Changing a minibinder against a WG repeat-containing protein

The target is a WG repeat-containing protein from Bacteroidota.

Target sequence: MIRFSLLFLLAFLACQSNIAQNAPEPLVLQEDPASGQYGYADATGKVQIAAGKYAYCMTDTFRTHAIVRLRTQPKWVVIDRQERVLYEVFPYDNGPDYPSEGLFRIMVDGKIGYADGETFEIVIQPQFGCAYPFEGGQARVSYDCQSVQDGEYTSWESASWQYVDRQGVVK

Starting binder, 70 residues: RNLGRNPENETFTERAARELLEELNEAVASGRVSEAEGLRIRREIKDYPWKGREMTEEDKERILARIRSR

Computed backbone of the complex, before any changes:
Amino acid sequence: MIRFSLLFLLAFLACQSNIAQNAPEPLVLQEDPASGQYGYADATGKVQIAAGKYAYCMTDTFRTHAIVRLRTQPKWVVIDRQERVLYEVFPYDNGPDYPSEGLFRIMVDGKIGYADGETFEIVIQPQFGCAYPFEGGQARVSYDCQSVQDGEYTSWESASWQYVDRQGVVK
Amino acid sequence: RNLGRNPENETFTERAARELLEELNEAVASGRVSEAEGLRIRREIKDYPWKGREMTEEDKERILARIRSR
Repeated sequence: MIRFSLLFLLAFLACQSNIAQNAPEPLVLQEDPASGQYGYADATGKVQIAAGKYAYCMTDTFRTHAIVRLRTQPKWVVIDRQERVLYEVFPYDNGPDYPSEGLFRIMVDGKIGYADGETFEIVIQPQFGCAYPFEGGQARVSYDCQSVQDGEYTSWESASWQYVDRQGVVK
Repeated sequence: RNLGRNPENETFTERAARELLEELNEAVASGRVSEAEGLRIRREIKDYPWKGREMTEEDKERILARIRSR
């Protein structure tokens, strides 16, 4: 009887077991019931990010990235698992911008770009002065715009509106 | 602040979430809703657009009543 199939089975299993698994175990949102503030805990319930360290924790399951509100500045940011701030999330209605057609607006150094709502990868590098959410496969943008007071609200004005597609091509 | 969005194209869920957040913000600022309870209600509201969860008329009215009962 030939045992070649057993060696292939063992090699196959060894190959599968050697596939690198570099994703950390997710953290889950954990409330402090006394304050109503949130942090993050691991699957065993051990606190990894203390409740109240951030003014708000938007992300429920912190896999690789989370949206949080800083306590020392009125900003929504994306953090990684080392709590490094990667970029600011564009503010909408006192909260973080949310995805439209899978992309949400981000800010770096006062410029607006777009990130993927599932992976948090930057899809369109921050470069615009003004940028609307995606609609119909594109977004209305401007490099050269101003924020102006409109009663109690701020609006955008520009003489040179353009459109960007999902690949970052401006037309 | 609704900068950079067109409210005429909002879905029911998006509009309802915005309206509830406006009411909640006022209730927390006036002290009718505690800051701790405000954070809990805000999370429930904001999870709808971020999670693609549809809000029904009944959901909106339930959350609104919770804001106003405090």

The site spans target strands carrying Y38, Y56 and W156 and loops carrying M58, D60, Y92 and Y98. All structures and binding effects here come from prediction, not measurement. Each mutant is compared with the parent, the best design so far.

Problem: Would swapping the parent for E14Q/K51L improve binding?

Solution: No, a setback is predicted. Binder E14, in helix 1, rests against target Y98, and K51, in helix 2, pairs with target D60. Leucine cannot form that salt bridge, but the mutant has no reliable pose, so the cause is uncertain.

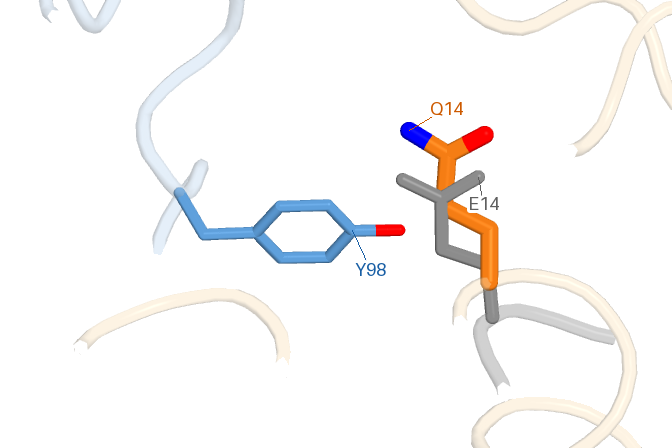
E14Q near target Y98, with the old side chain gray, the new one orange and target residues blue. The close-ups each come from a single predicted structure, whose polar contacts are dashed; a bond that most other predictions lack is treated as absent in the text.

Problem: Is R5L/R40M a weaker or stronger partner?

Solution: Weaker, by prediction. The binder's loop residue R5 pairs with target D97, and its helix 2 residue R40 with target E31. Both replacements remove a positive charge, though the mutant cannot be placed confidently enough to say more.

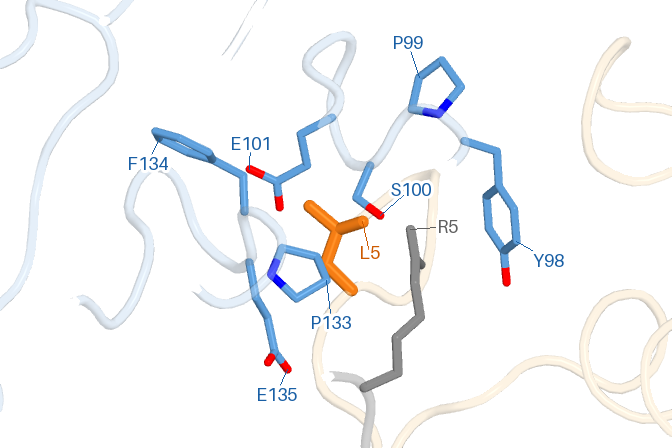
R5L laid onto the parent's pose, near target Y98, S100 and P133.

Problem: What is the expected effect of A36K/P49L?

Solution: It is expected to enhance binding greatly, and becomes the parent. In helix 2, A36 only grazes target S35 and G36, whereas lysine lies against both and hydrogen-bonds to the target's P33 backbone. Binder L49 keeps proline's contact with target Y98 and may suit a helix better. Neither change can be credited separately.

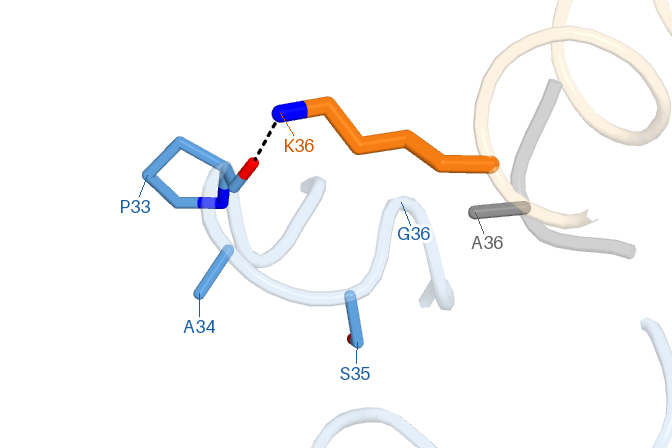
A36K beside target P33, S35 and G36.

Problem: R40K/K46A would impair recognition of the target. True?

Solution: True, in the model. Binder position 40 loses its salt bridge to target E31. Further along helix 2, K46 lies across target Y56, M58 and W76, while the small alanine reaches only M58. Either loss could matter.

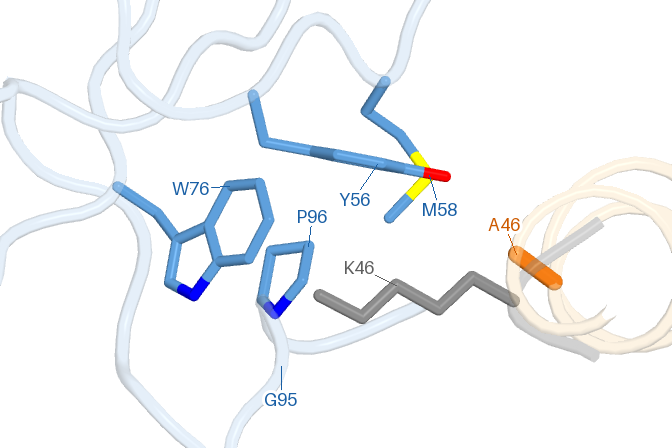
K46A near target Y56, M58 and W76.

Problem: Does R40V/K46D push affinity up or down?

Solution: Neither, the prediction suggests, so the parent stays. The bridge to target E31 disappears again, but binder D46 hydrogen-bonds to target Y56, and binder R42 picks up target W76 and the N94 backbone. These gains may offset the losses.

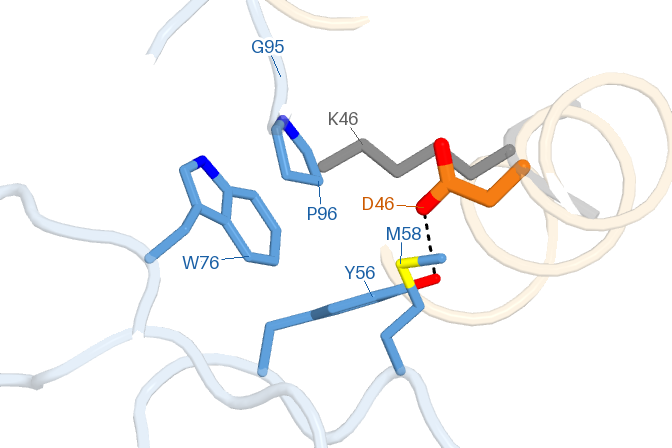
K46D near target Y56, M58 and W76.

Problem: Would R1E/E14A leave binding unaffected?

Solution: No, predicted binding drops. At the binder's tip, R1 pairs with target E152 and leans on Y153; glutamate, charged like E152, does neither. Binder A14 also gives up a hydrogen bond and most of its contact with target Y98.

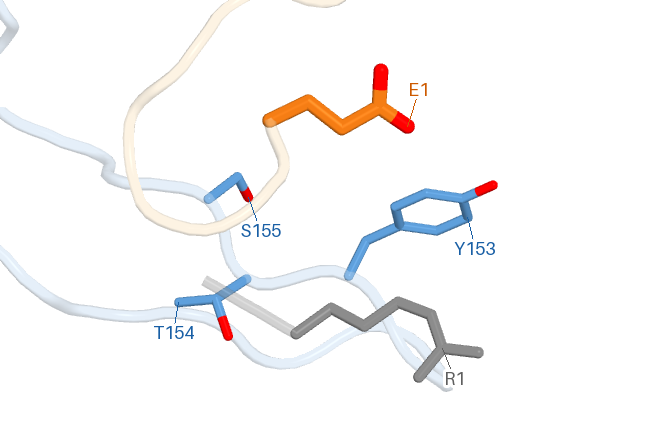
R1E near target Y153 and T154, with the old binder laid onto the new pose.

Problem: Would K46M improve on the parent?

Solution: No, the model gives a setback. Methionine keeps target M58 but loses Y56 and W76. Hydrophobicity alone seems insufficient at this binder position.

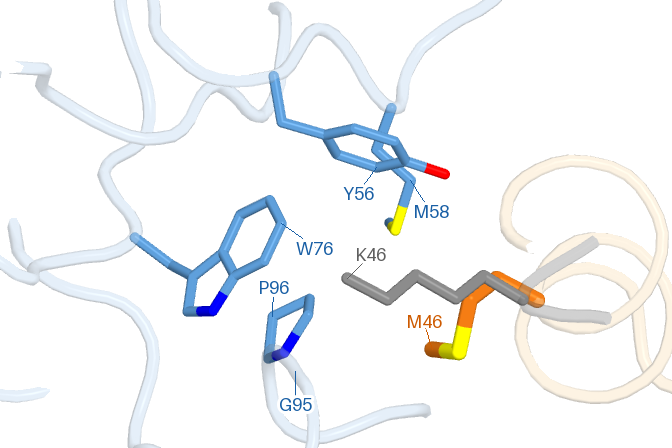
K46M near target Y56, M58 and W76.

Problem: Is K46F a weaker or stronger partner?

Solution: Stronger, by prediction, and it becomes the parent. Phenylalanine keeps target Y56, M58 and W76 and adds G95 and P96. Its broad ring probably covers this nonpolar patch better. Contact with target Y56 is common to lysine, aspartate and phenylalanine here, and missing from the two weaker mutants.

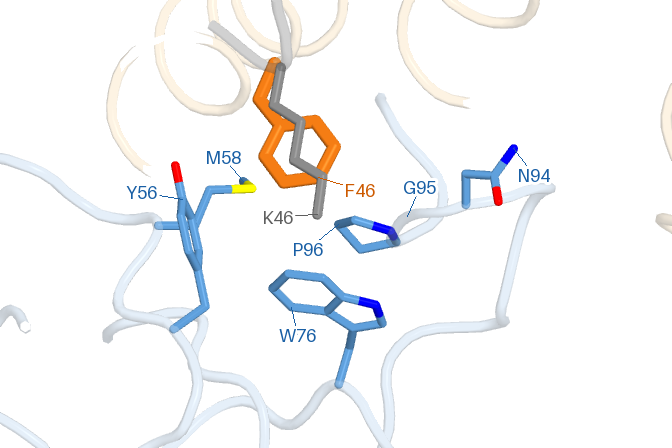
K46F among target Y56, M58, W76, G95 and P96.

Problem: What effect is expected from N2Q/L39K?

Solution: Enhanced binding is expected, and both changes are kept. In helix 2, K39 trades leucine's contact with target Q37 for Y38 and adds hydrogen bonds to target Y56 and the A55 backbone. Lysine offers both a greasy stem and a polar tip. In the loop, binder Q2 stays against target Y92 and D93 but drops a hydrogen bond. The changes are not tested apart.

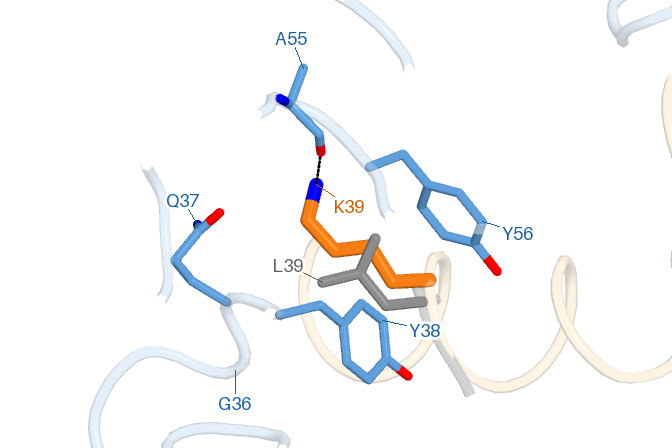
L39K beside target Y38, A55 and Y56.

Problem: L3N would impair recognition. True?

Solution: Not true; modelled recognition stays steady, and the parent remains. Binder L3 sits on target T154, S155 and W156, while asparagine finds no lasting contact. That loop packing apparently contributes little.

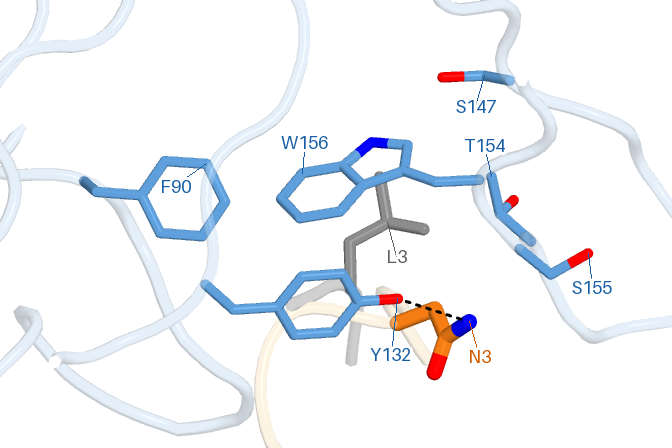
L3N near target T154, S155 and W156.

Problem: Does E22D move affinity up or down?

Solution: In neither direction, as computed, so it is set aside. The shorter acid in helix 1 gains a hydrogen bond to target N94 but remains near the negative charge of target D93.

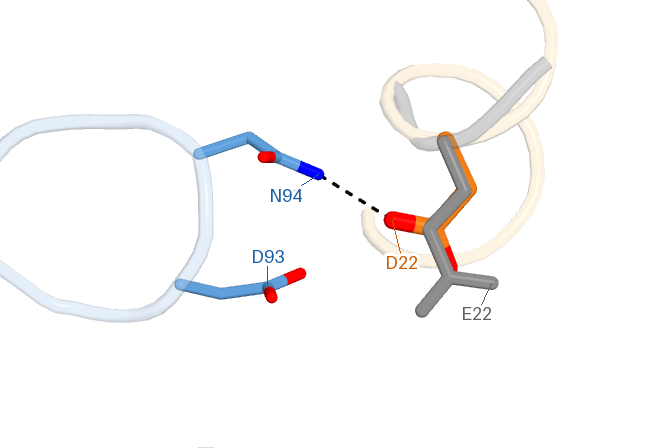
E22D beside target D93 and N94.

Problem: Would R18H/E22D leave binding unaffected?

Solution: No, predicted binding rises, making this the parent. In helix 1, R18 touches target D93; the compact histidine instead meets target Y92 and hydrogen-bonds to N94 and Y98. Binder D22 bonds to N94 without crowding D93, although binder R5 lets go of target D97 and Y98. Since E22D alone is neutral, R18H appears to make the difference, at least alongside D22.

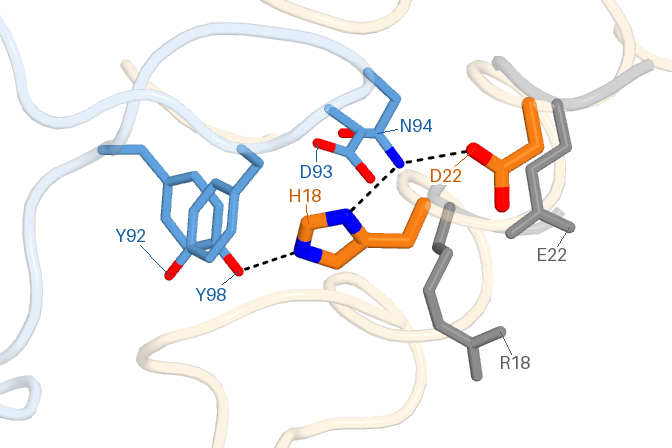
R18H and E22D near target Y92, D93, N94 and Y98.

Problem: Would R1K/D22Y be an improvement on the parent?

Solution: No, it is predicted to be a lateral move. Binder K1 leaves target Y153, and Y22 rests on target N94 instead of bonding to it. Binder H18 also loses its bonds to N94 while N25 gains one, so those H18 bonds seem dispensable.

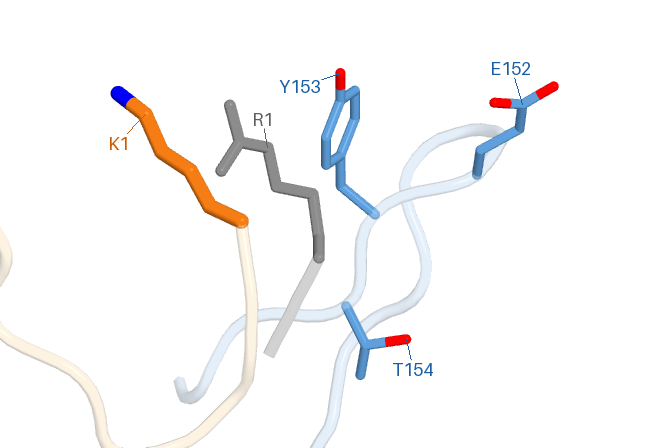
R1K near target E152, Y153 and T154.

Problem: Is L3I/E14K a weaker or stronger partner?

Solution: Neither, in the model, and the parent stays. Binder I3 retains target S155 and W156. Binder K14 still lies on target Y98 and moves its hydrogen bond to S100. A long side chain may matter more there than its charge.

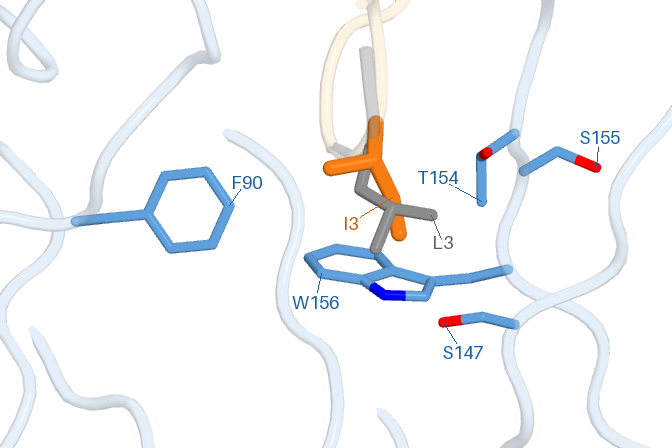
L3I near target S155 and W156.

Problem: What is L49K expected to do?

Solution: It is expected to diminish binding greatly. Lysine keeps target Y98 and even forms a salt bridge with D93, but binder H18 and L21 lose their hold on target N94. A charge may be costly where nonpolar proline and leucine both fit, though the contacts do not explain so large a fall.

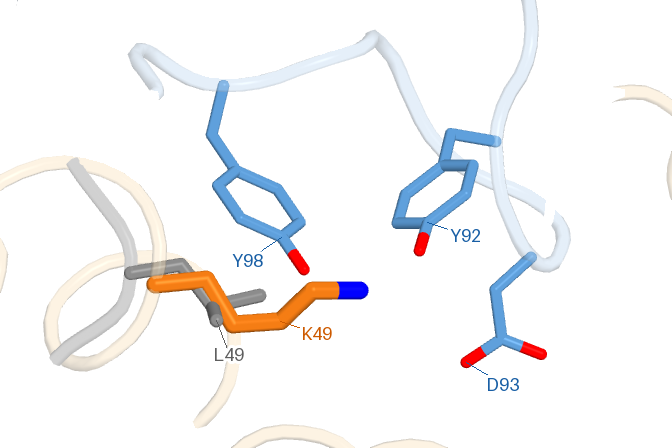
L49K near target Y92, D93 and Y98.

Problem: L3Y/W50H would impair recognition. True?

Solution: True, as predicted. Binder Y3 gains hydrogen bonds to target S147 and W156. In helix 2, however, W50 fills a hydrophobic pocket, and the smaller histidine loses its target residues I67, P99, F104, G117 and F120. Since position 3 tolerates other changes, W50H is the likelier cause, though it is not tested alone.

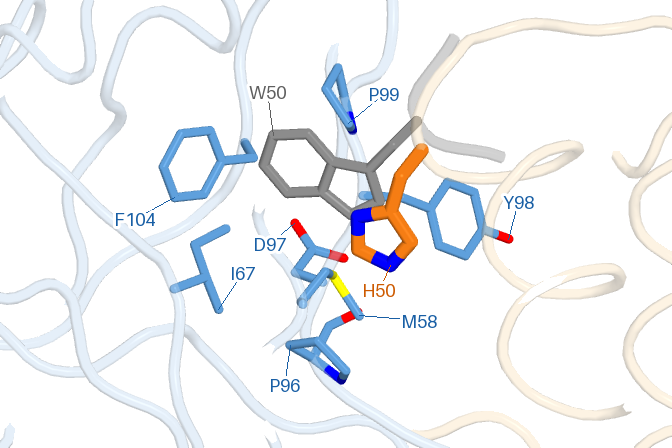
W50H near target M58, I67, Y98, P99 and F104.

Problem: Does Q2E/N25E push affinity up or down?

Solution: Neither way, by prediction, so the parent stands. Binder E2 keeps glutamine's contacts but puts a like charge near target D93. In helix 1, E25 settles against target N94 as binder H18 and L21 withdraw from it.

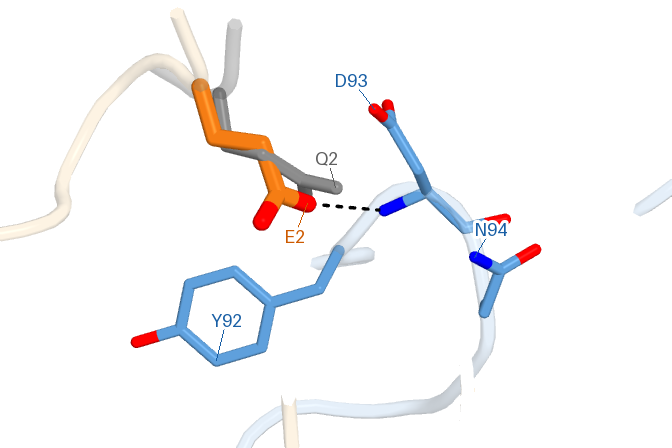
Q2E beside target Y92, D93 and N94.

The best design carries N2Q/R18H/E22D/A36K/L39K/K46F/P49L. It has a confidently modelled interface and is predicted to bind far better than the start.

Final sequence: RQLGRNPENETFTERAAHELLDELNEAVASGRVSEKEGKRIRREIFDYLWKGREMTEEDKERILARIRSR

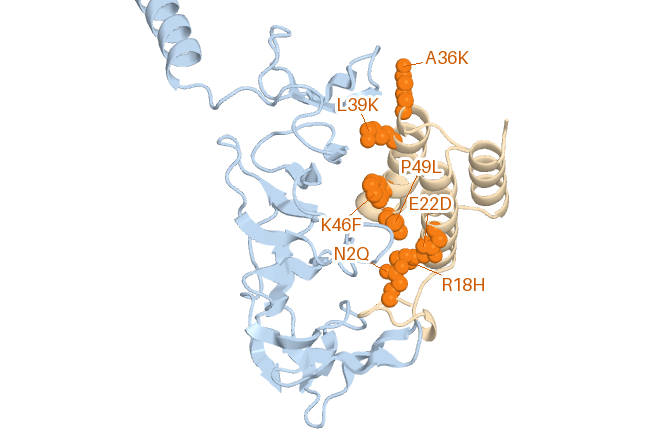
The final complex, target pale blue and binder pale orange, with side chains that differ from the start as orange spheres.

The predictions favor an interface carried by the binder's helix 2: tryptophan at 50 in the pocket around target I67 and F104, leucine at 49 against Y98, and phenylalanine at 46 across Y56, M58 and W76. Lysines at binder 36 and 39 reach the target backbone, though each arrives with a second change. Binder R43 and K51 pair with target D60, but neither is tested alone. In helix 1, histidine at 18 with aspartate at 22 suits the target loop from Y92 to Y98.

Binder position 3 looks permissive, and 2, 22 and 25 allow some variation. The predictions argue against lysine at 49 and methionine at 46 and, less directly, against shrinking 46 to alanine or 50 to histidine. A new salt bridge or hydrogen bond does not by itself ensure better predicted binding.